Tuning a minibinder against an N-acetyltransferase domain-containing protein

The surface this binder covers on its target, an N-acetyltransferase domain-containing protein, includes a partly hydrophobic helix face, a loop carrying prolines and basic residues, two neighbouring acidic residues, and an aromatic patch flanked by arginines. All structures and binding outcomes here are computed predictions, not assay measurements.

Target sequence: MTRELVTVDELNLLQMDQYTELLEESRDEPMFYGKALDPKRPRQIVLDEEDNVVGAFEFTRTYWEGTYYWRANRPYVLKKYRGRGLMVPALRFWFLNRRPALAWIDEENIASIRLFFSLGFSKDKPGVMHGKQGHFYVLH

Starting binder sequence: MDPDIRKAVFYAMIMYEFRQRGLTSKEELERYLRENYPGLSEEDREAIIAIYLNLLDDSDRRLN

A model of the two together, with the target as the first chain:
């Protein structure tokens, strides 16, 4: 299925209600540590073929190892849309023109590690963030 | 509703207005907010503008 990415400024009233539902539901996500939502972060919105809001992720640029990397953080798919493989194609499309890219992933977050490997990221150096052991992952 | 979620939705609605009016420069965005949302804090104005400019930059990459 074709997936469309939009930003929050492109949402109509129905989609805004769906986005609100997504934000409320995502607060329960354990790997977001209860502090995932930051209203001051830009977000991409994942739409299905019927233009429903099914998921989102935050994005930013970060300086690391001498240059700027793109980051997509806190990807989330609404529970009612899970198991349909919606996030991977969206992230793959988003990263097509946004290289190099960087992620730090908690070593215990197996789901995120699998997701970013499927996008073509390679494991890089270890690092500690948020008091947790993990690794940086890079996509060129 | 969680205050952070309420704020995020409020920001999105304002940025929808920016898009509908074709506003793209920092000066236009700031003028619009001062004229139409005079009660916003400086922190909120700066955040909304910074977020929207990032969204515009990202949208340009999708077109390329």
């Amino acid at each position: 299925m074709t997936r469309e990415l939009v930003t929050v400024d492109e949402l109509n009233l129905l989609q805004m209600d769906q986005y609100t539902e997504l934000l409320e539901e995502s607060r329960d996500e354990p790997m977001f540590y209860g502090k995932a939502l930051d209203p001051k972060r830009p977000r991409q919105i994942v739409l299905d073929e019927e233009d429903n809001v099914v998921g989102a992720f935050e994005f930013t640029r970060t300086y690391w190892e001498g240059t700027y990397y793109w980051r997509a953080n806190r990807p989330y798919v609404l529970k009612k849309y899970r198991g349909r493989g919606l996030m991977v194609p969206a992230l793959r499309f988003w990263f097509l023109n946004r290289r190099p890219a960087l992620a730090w992933i908690d070593e215990e977050n197996i789901a995120s590690i699998r997701l970013f490997f499927s996008l073509g990221f390679s494991k890089d150096k270890p690092g500690v963030m948020h008091g947790k052991q993990g690794h940086f992952y890079v996509l060129h | 509703m969680d205050p952070d979620i309420r704020k995020a939705v409020f920001y999105a609605m304002i940025m929808y207005e920016f898009r509908q009016r074709g506003l793209t420069s920092k000066e236009e965005l700031e003028r619009y907010l001062r004229e139409n949302y005079p009660g916003l804090s400086e922190e909120d104005r700066e955040a909304i503008i910074a977020i929207y400019l990032n969204l515009l930059d990202d949208s340009d990459r999708r077109l390329n």

The binder has 64 residues and meets the target mainly through its first and third helices. Mutations are always in the binder, and each trial is built on and compared with the incumbent, meaning the best design so far.

1. Ile51 to Val, Asn54 to Gly and Leu55 to Ile, all in helix 3. Ile51 rests on target Lys40 and Pro42, Asn54 grazes target Pro42 and Phe59, and Leu55 covers target Thr7, Asp9, Pro42 and Phe59. The binder bearing these mutations is predicted to far outperform the start and becomes the incumbent. Val51 adds target Arg41, Ile55 gives up target Phe59, and binder Asp57 gains a salt bridge to target Arg61. The helix may seat better with less bulk, but no single mutation can take the credit.

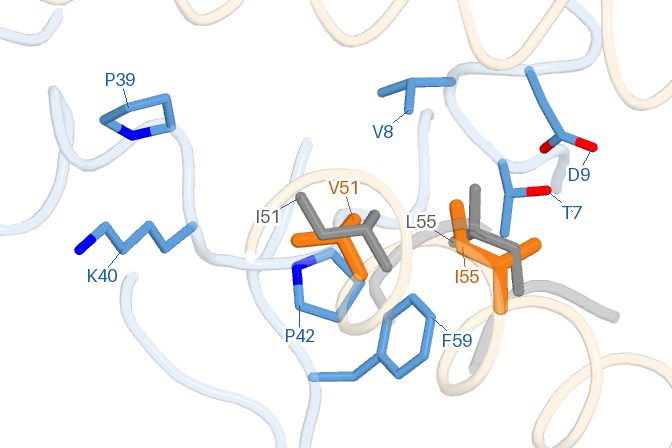
Leu55 to Ile and Ile51 to Val, with old side chains gray, new ones orange, and target residues including Thr7, Asp9, Lys40 and Pro42 blue. Here and below, any dashes link polar atoms that lie close in one sampled model; a bond that most other predictions lack is treated as absent in the text.

2. Val9 to Asn, in helix 1, where the valine lies against target Met16 and Thr20. With this mutation, the modelled association deteriorates sharply. Asn9 still touches Met16 and hydrogen bonds to Thr20, but binder Ala8 and Ile55 lose packing. Burying an amide means stripping away its water, a cost the new bond probably fails to repay.

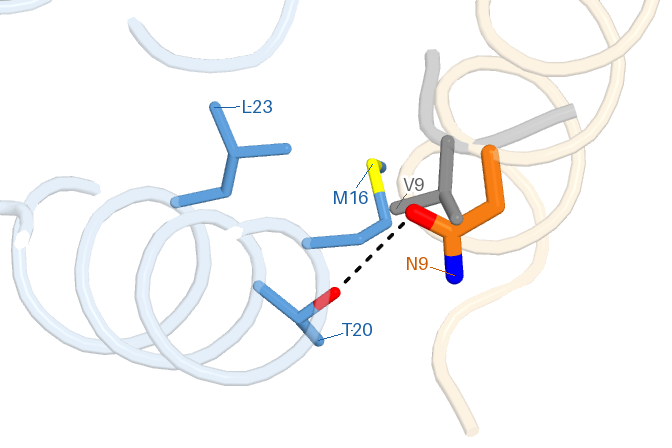
Val9 to Asn beside target Met16, Thr20 and Leu23.

3. Ala8 to Asp and Tyr16 to Trp in helix 1, with Ala47 to Gln in helix 3. The originals touch target Pro39, Asp9 and Lys40, respectively. The prediction is that this set hurts binding badly. Trp16 and Gln47 keep the same partners, while Asp8 gains a hydrogen bond to target Tyr19 and a salt bridge to target Arg43. Confining a charge against target Leu23 and Pro39 may outweigh those gains, though the other mutations could share the blame.

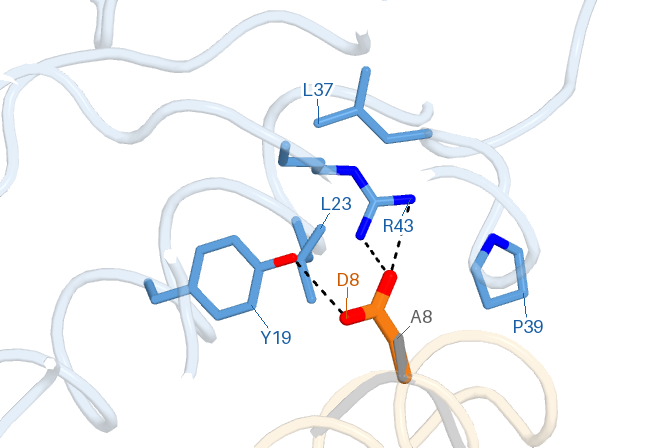
Ala8 to Asp among target Tyr19, Leu23, Pro39 and Arg43.

4. Asp4 to Asn, Ala8 to Val and Arg61 to Lys. In helix 1, Asp4 skims target Leu37 and Pro39, and Ala8 sits on that proline. In helix 3, binder Arg61 lies against target Trp70 and Arg98 and makes a backbone hydrogen bond to target Asn97. This binder is predicted to fall far short of the incumbent. Asn4 settles on Leu37, Val8 reaches target Tyr19 and Leu23, and Lys61 keeps the packing but loses the hydrogen bond. That loss and crowding at position 8 are both plausible causes.

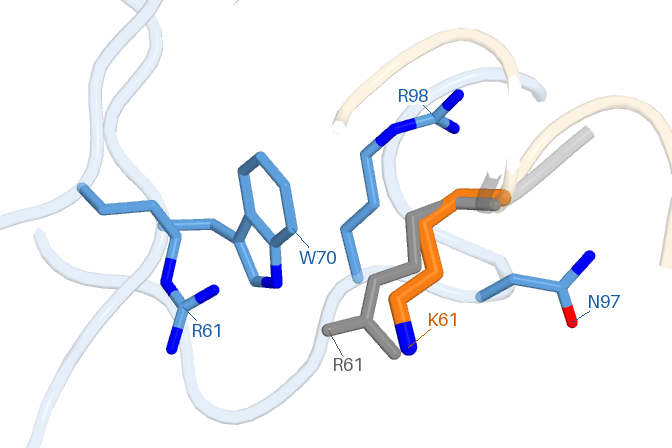
Binder Arg61 to Lys near target Arg61, Trp70, Asn97 and Arg98.

5. Asp4 to Glu, changing only the residue that brushes target Leu37 and Pro39. The computed association holds about level, and the incumbent stays. Glu4 makes fuller contact with Pro39, but a longer side chain of the same charge apparently adds little here.

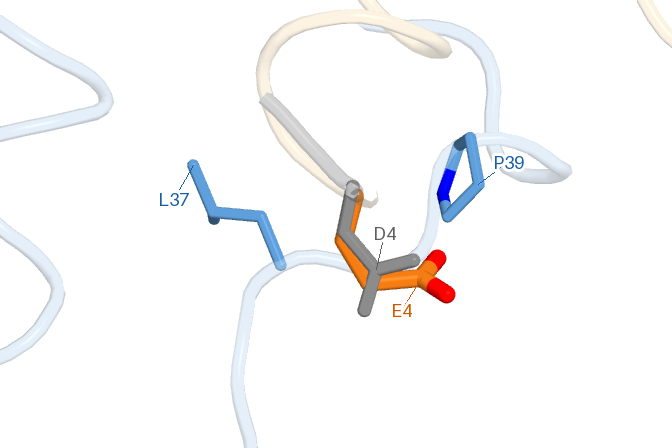
Asp4 to Glu beside target Leu37 and Pro39.

6. Glu30 to Met in helix 2, with Asp58 to Ser and Ser59 to Lys in helix 3. Only Asp58 has steady contacts: it hydrogen bonds to target Gln44 and Trp94, leans on target Phe59, and holds target Arg98 through a salt bridge and a backbone hydrogen bond. The combination seems not to matter for predicted binding and is not kept. Ser58 loses the salt bridge and the bonds to Gln44 and Trp94, while Lys59 bonds to target Thr7 and pairs with target Glu10. A loss and a gain may be cancelling.

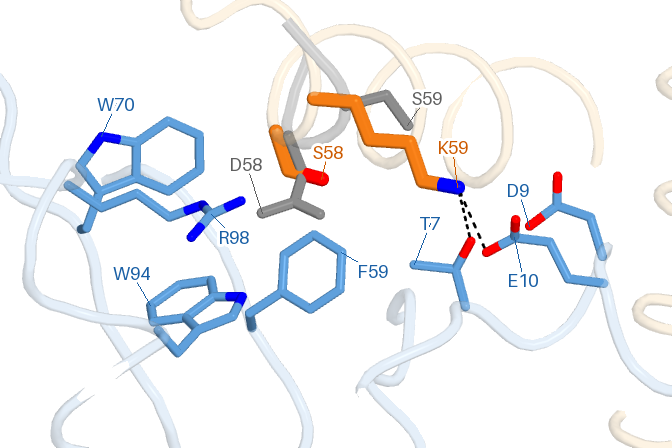
Asp58 to Ser and Ser59 to Lys with target Thr7, Glu10, Phe59, Trp94 and Arg98.

7. Arg19 to Leu, in helix 1, where the arginine forms salt bridges with target Asp9 and Glu10. The binder bearing Leu19 is predicted to underperform the incumbent by a wide margin. It cannot be placed reliably on the target, so its contacts are unknown. Presumably a short, greasy side chain is a poor partner for two carboxylates.

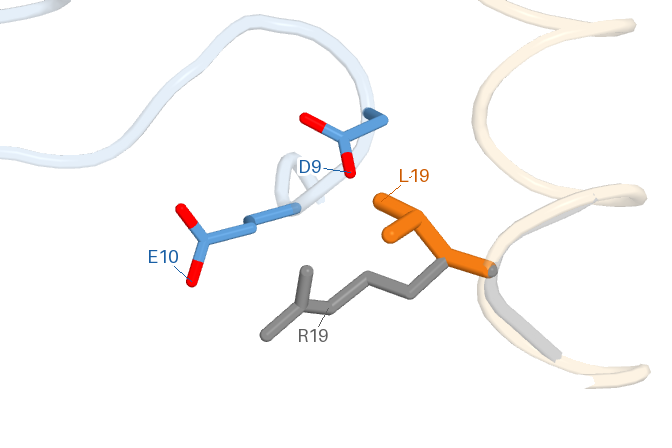
Arg19 to Leu, overlaid on the earlier design's pose, near target Asp9 and Glu10.

8. Tyr52 to Asn, in helix 3, where the tyrosine rests against target Asp9. With this mutation, the predicted association weakens. Asn52 has no lasting contact with the target, probably because it cannot span the gap that the ring fills.

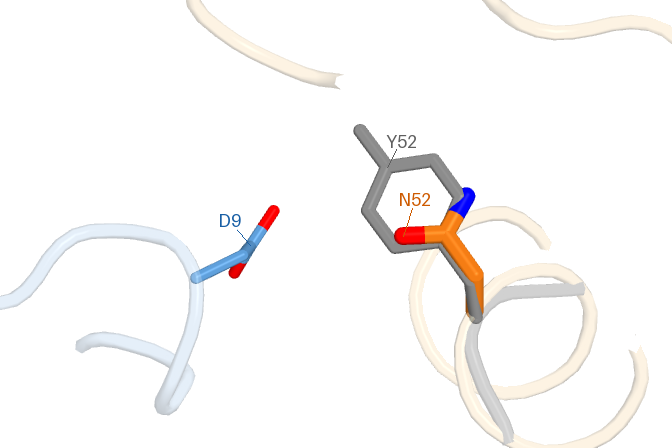
Tyr52 to Asn, shown with target Asp9.

9. Ile5 to Val, Asp57 to Lys and Arg62 to Val. Ile5, in helix 1, contacts target Leu23 and Glu24. Asp57, in helix 3, pairs with target Arg61, and Arg62, in the tail, with target Glu10. The computed verdict is that these mutations hurt binding severely. Val5 keeps its partners, but both salt bridges vanish and binder Asp58 loses its bond to target Trp94. The broken charge pairs are the likeliest explanation, although this trial isolates neither.

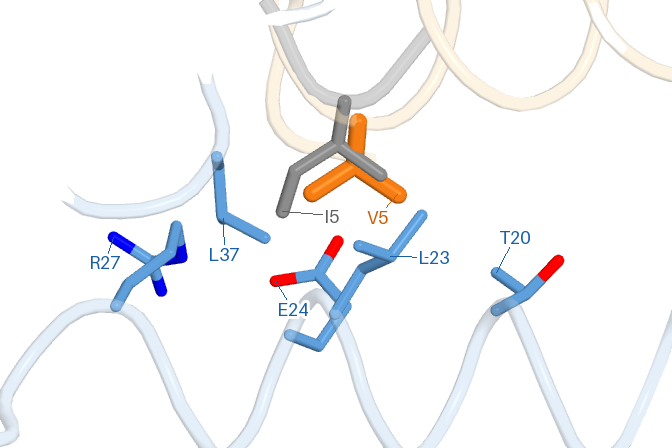
Ile5 to Val among target Leu23, Glu24, Arg27 and Leu37.

10. Tyr16 to Arg, in helix 1, where the tyrosine touches target Asp9. The binder bearing Arg16 outperforms the incumbent in the prediction and replaces it. Arg16 keeps that contact, adds target Met16 and hydrogen bonds to the backbone of target Leu11, while binder Met13 gains packing against target Leu13 and Met16. A flexible, positive hydrogen bond donor likely suits this acidic neighbourhood better than an aromatic ring.

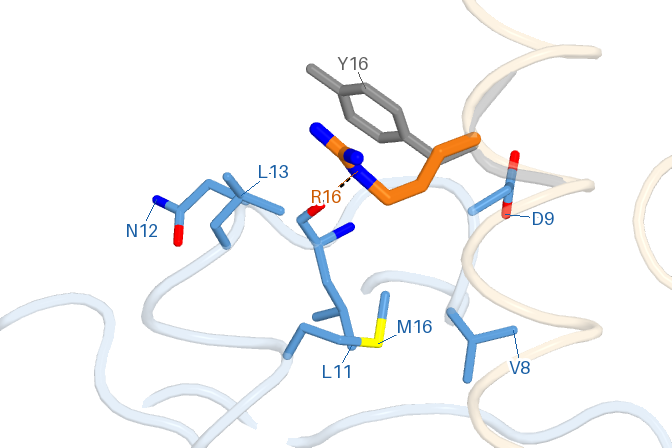
Tyr16 to Arg with target Asp9, Leu11, Leu13 and Met16.

11. Met15 to Leu, at another helix 1 position that touches target Asp9. The modelled association is about unchanged, so Met15 stays. Leu15 makes the same contact, although binder Asp4, Val9 and Met13 shed some packing. Either hydrophobic side chain seems adequate.

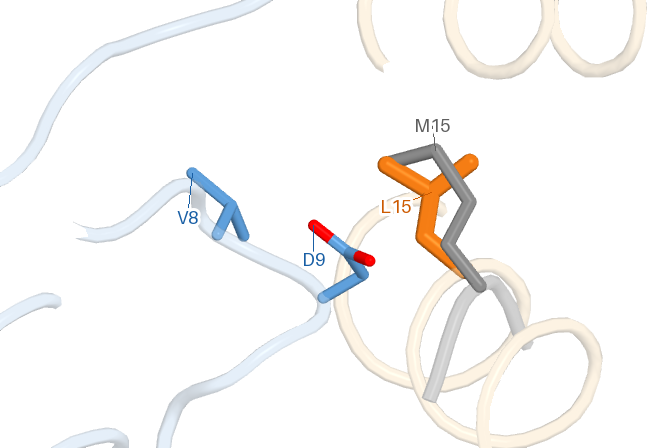
Met15 to Leu beside target Val8 and Asp9.

12. Ser59 to Lys, this time alone, at a helix 3 position with no steady target partner. This mutation is predicted to help binding and is carried forward. Lys59 forms salt bridges with target Asp9 and Glu10, while binder Arg19 loses its own bridges to them but stays in contact. The lysine may be better placed to meet the acidic pair. This also suggests that another mutation in trial 6, probably Asp58 to Ser, masks a benefit, though that design also lacks Arg16.

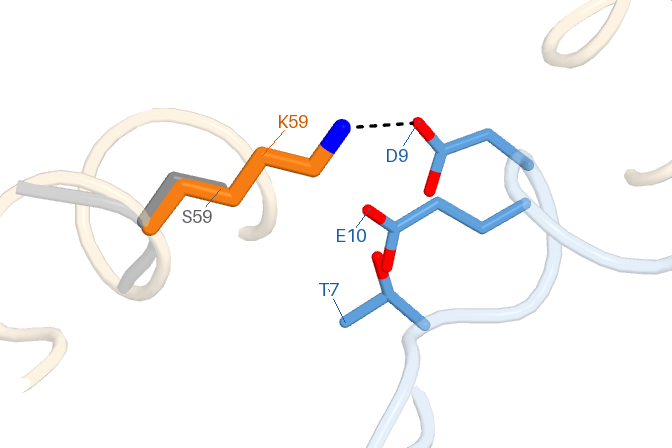
Ser59 to Lys near target Thr7, Asp9 and Glu10.

13. Ala8 to Tyr, Arg19 to Gln and Glu43 to Gly. Ala8 touches target Pro39, Arg19 lies against target Asp9 and Glu10, and Glu43, in helix 3, pairs with target Lys40. The resulting binder is predicted to underperform the incumbent. Tyr8 spreads over target Leu23, Leu37, Asp38 and Pro39 and bonds to the Asp38 backbone, but Gln19 loses Glu10 and Gly43 loses Lys40. The lost charge interactions may outweigh the new packing, or the ring may itself fit poorly.

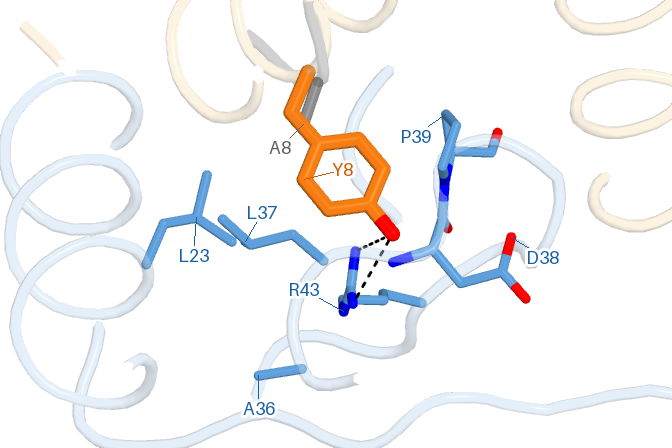
Ala8 to Tyr among target Leu23, Leu37, Asp38 and Pro39.

14. Tyr11 to Val, Gly54 to Phe and Arg61 to Gln. Tyr11, in helix 1, rests on target Pro39, Gly54 hardly reaches target Phe59, and binder Arg61 engages target Trp70, Asn97 and Arg98. With these mutations, the computed association deteriorates. Phe54 nestles among target Pro42, Phe59, Thr60, Arg61 and Trp70, while Val11 and Gln61 keep only glancing contacts. Those losses may be responsible, and the effect of Phe54 alone remains unknown.

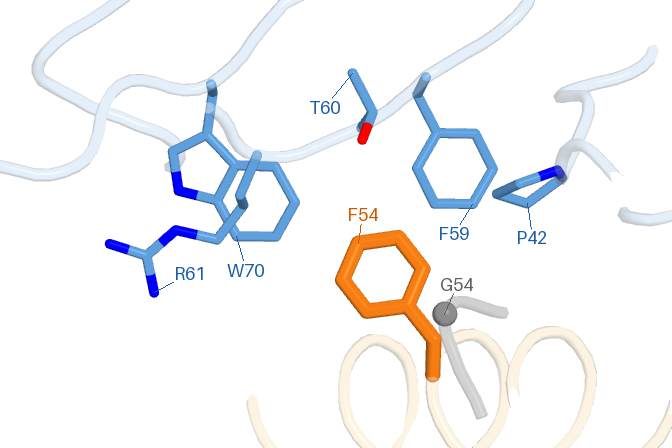
Gly54 to Phe with target Pro42, Phe59, Thr60, Arg61 and Trp70.

15. Arg62 to Val, now by itself. This tail arginine pairs with target Glu10 but also sits near the like charge of target Arg98. The mutation is predicted to hurt binding. Val62 touches Arg98, but the Glu10 bridge disappears, as do the links from binder Asp57 to target Arg61 and from binder Asp58 to target Gln44. These interactions appear to be worth more than relief from the repulsion.

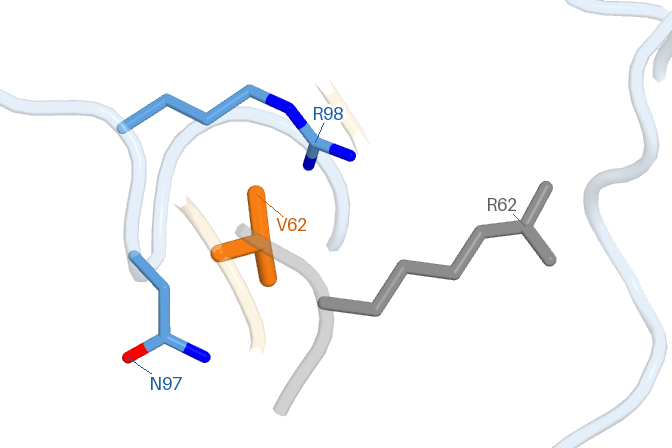
Arg62 to Val near target Asn97 and Arg98, with the old binder overlaid on the new pose.

16. Arg62 to Tyr, again replacing the arginine that pairs with target Glu10 near target Arg98. The binder bearing Tyr62 trails the incumbent in predicted binding. The ring lies against target Phe93, Asn97 and Arg98, and binder Arg19 regains its salt bridges. However, binder positions 57 and 62 lose theirs, and binder Asp58 loses hydrogen bonds to target Trp94 and Arg98. As with valine, removing the charge may unsettle the end of helix 3.

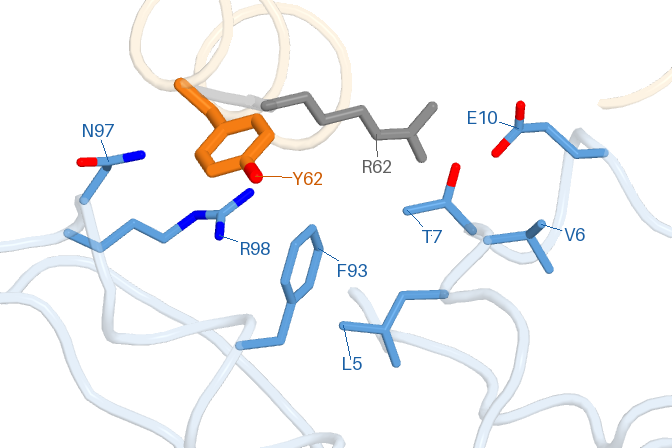
Arg62 to Tyr with target Glu10, Phe93, Asn97 and Arg98.

The best design overall comes from trial 12 and carries Ile51 to Val, Asn54 to Gly, Leu55 to Ile, Tyr16 to Arg and Ser59 to Lys. It is predicted to bind far better than the start, with a confidently modelled interface.

Final binder sequence: MDPDIRKAVFYAMIMREFRQRGLTSKEELERYLRENYPGLSEEDREAIIAVYLGILDDKDRRLN

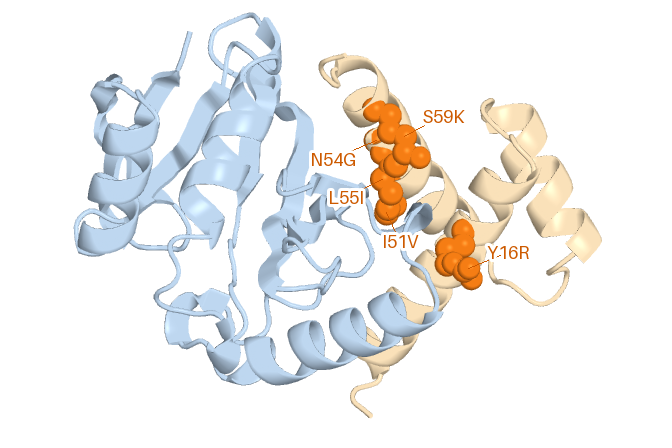
The whole final complex, with the target pale blue, the binder pale orange, and side chains that differ from the start as orange spheres.

So what does this target want? The predictions favor long, positive side chains around target Asp9 and Glu10, supplied by binder Arg16, Arg19, Lys59 and Arg62, with the ring of Tyr52 alongside. On the target helix bearing Met16 and Thr20, they prefer nonpolar valine to asparagine at binder position 9. Near target Pro42 and Phe59, they favor binder Val51, Gly54 and Ile55 as a set. Evidence from combined mutations more tentatively supports a small alanine at binder position 8, acids at 57 and 58 facing target Arg61 and Arg98, and binder Arg61 against target Trp70.

The predictions tolerate conservative swaps at binder positions 4 and 15, but argue against removing the charge at 19 or 62 or shortening the side chain at 52. They also discourage chasing contacts for their own sake, since the designs with new aromatic packing at binder positions 8, 54 or 62 all give up existing polar interactions and are all expected to bind less well.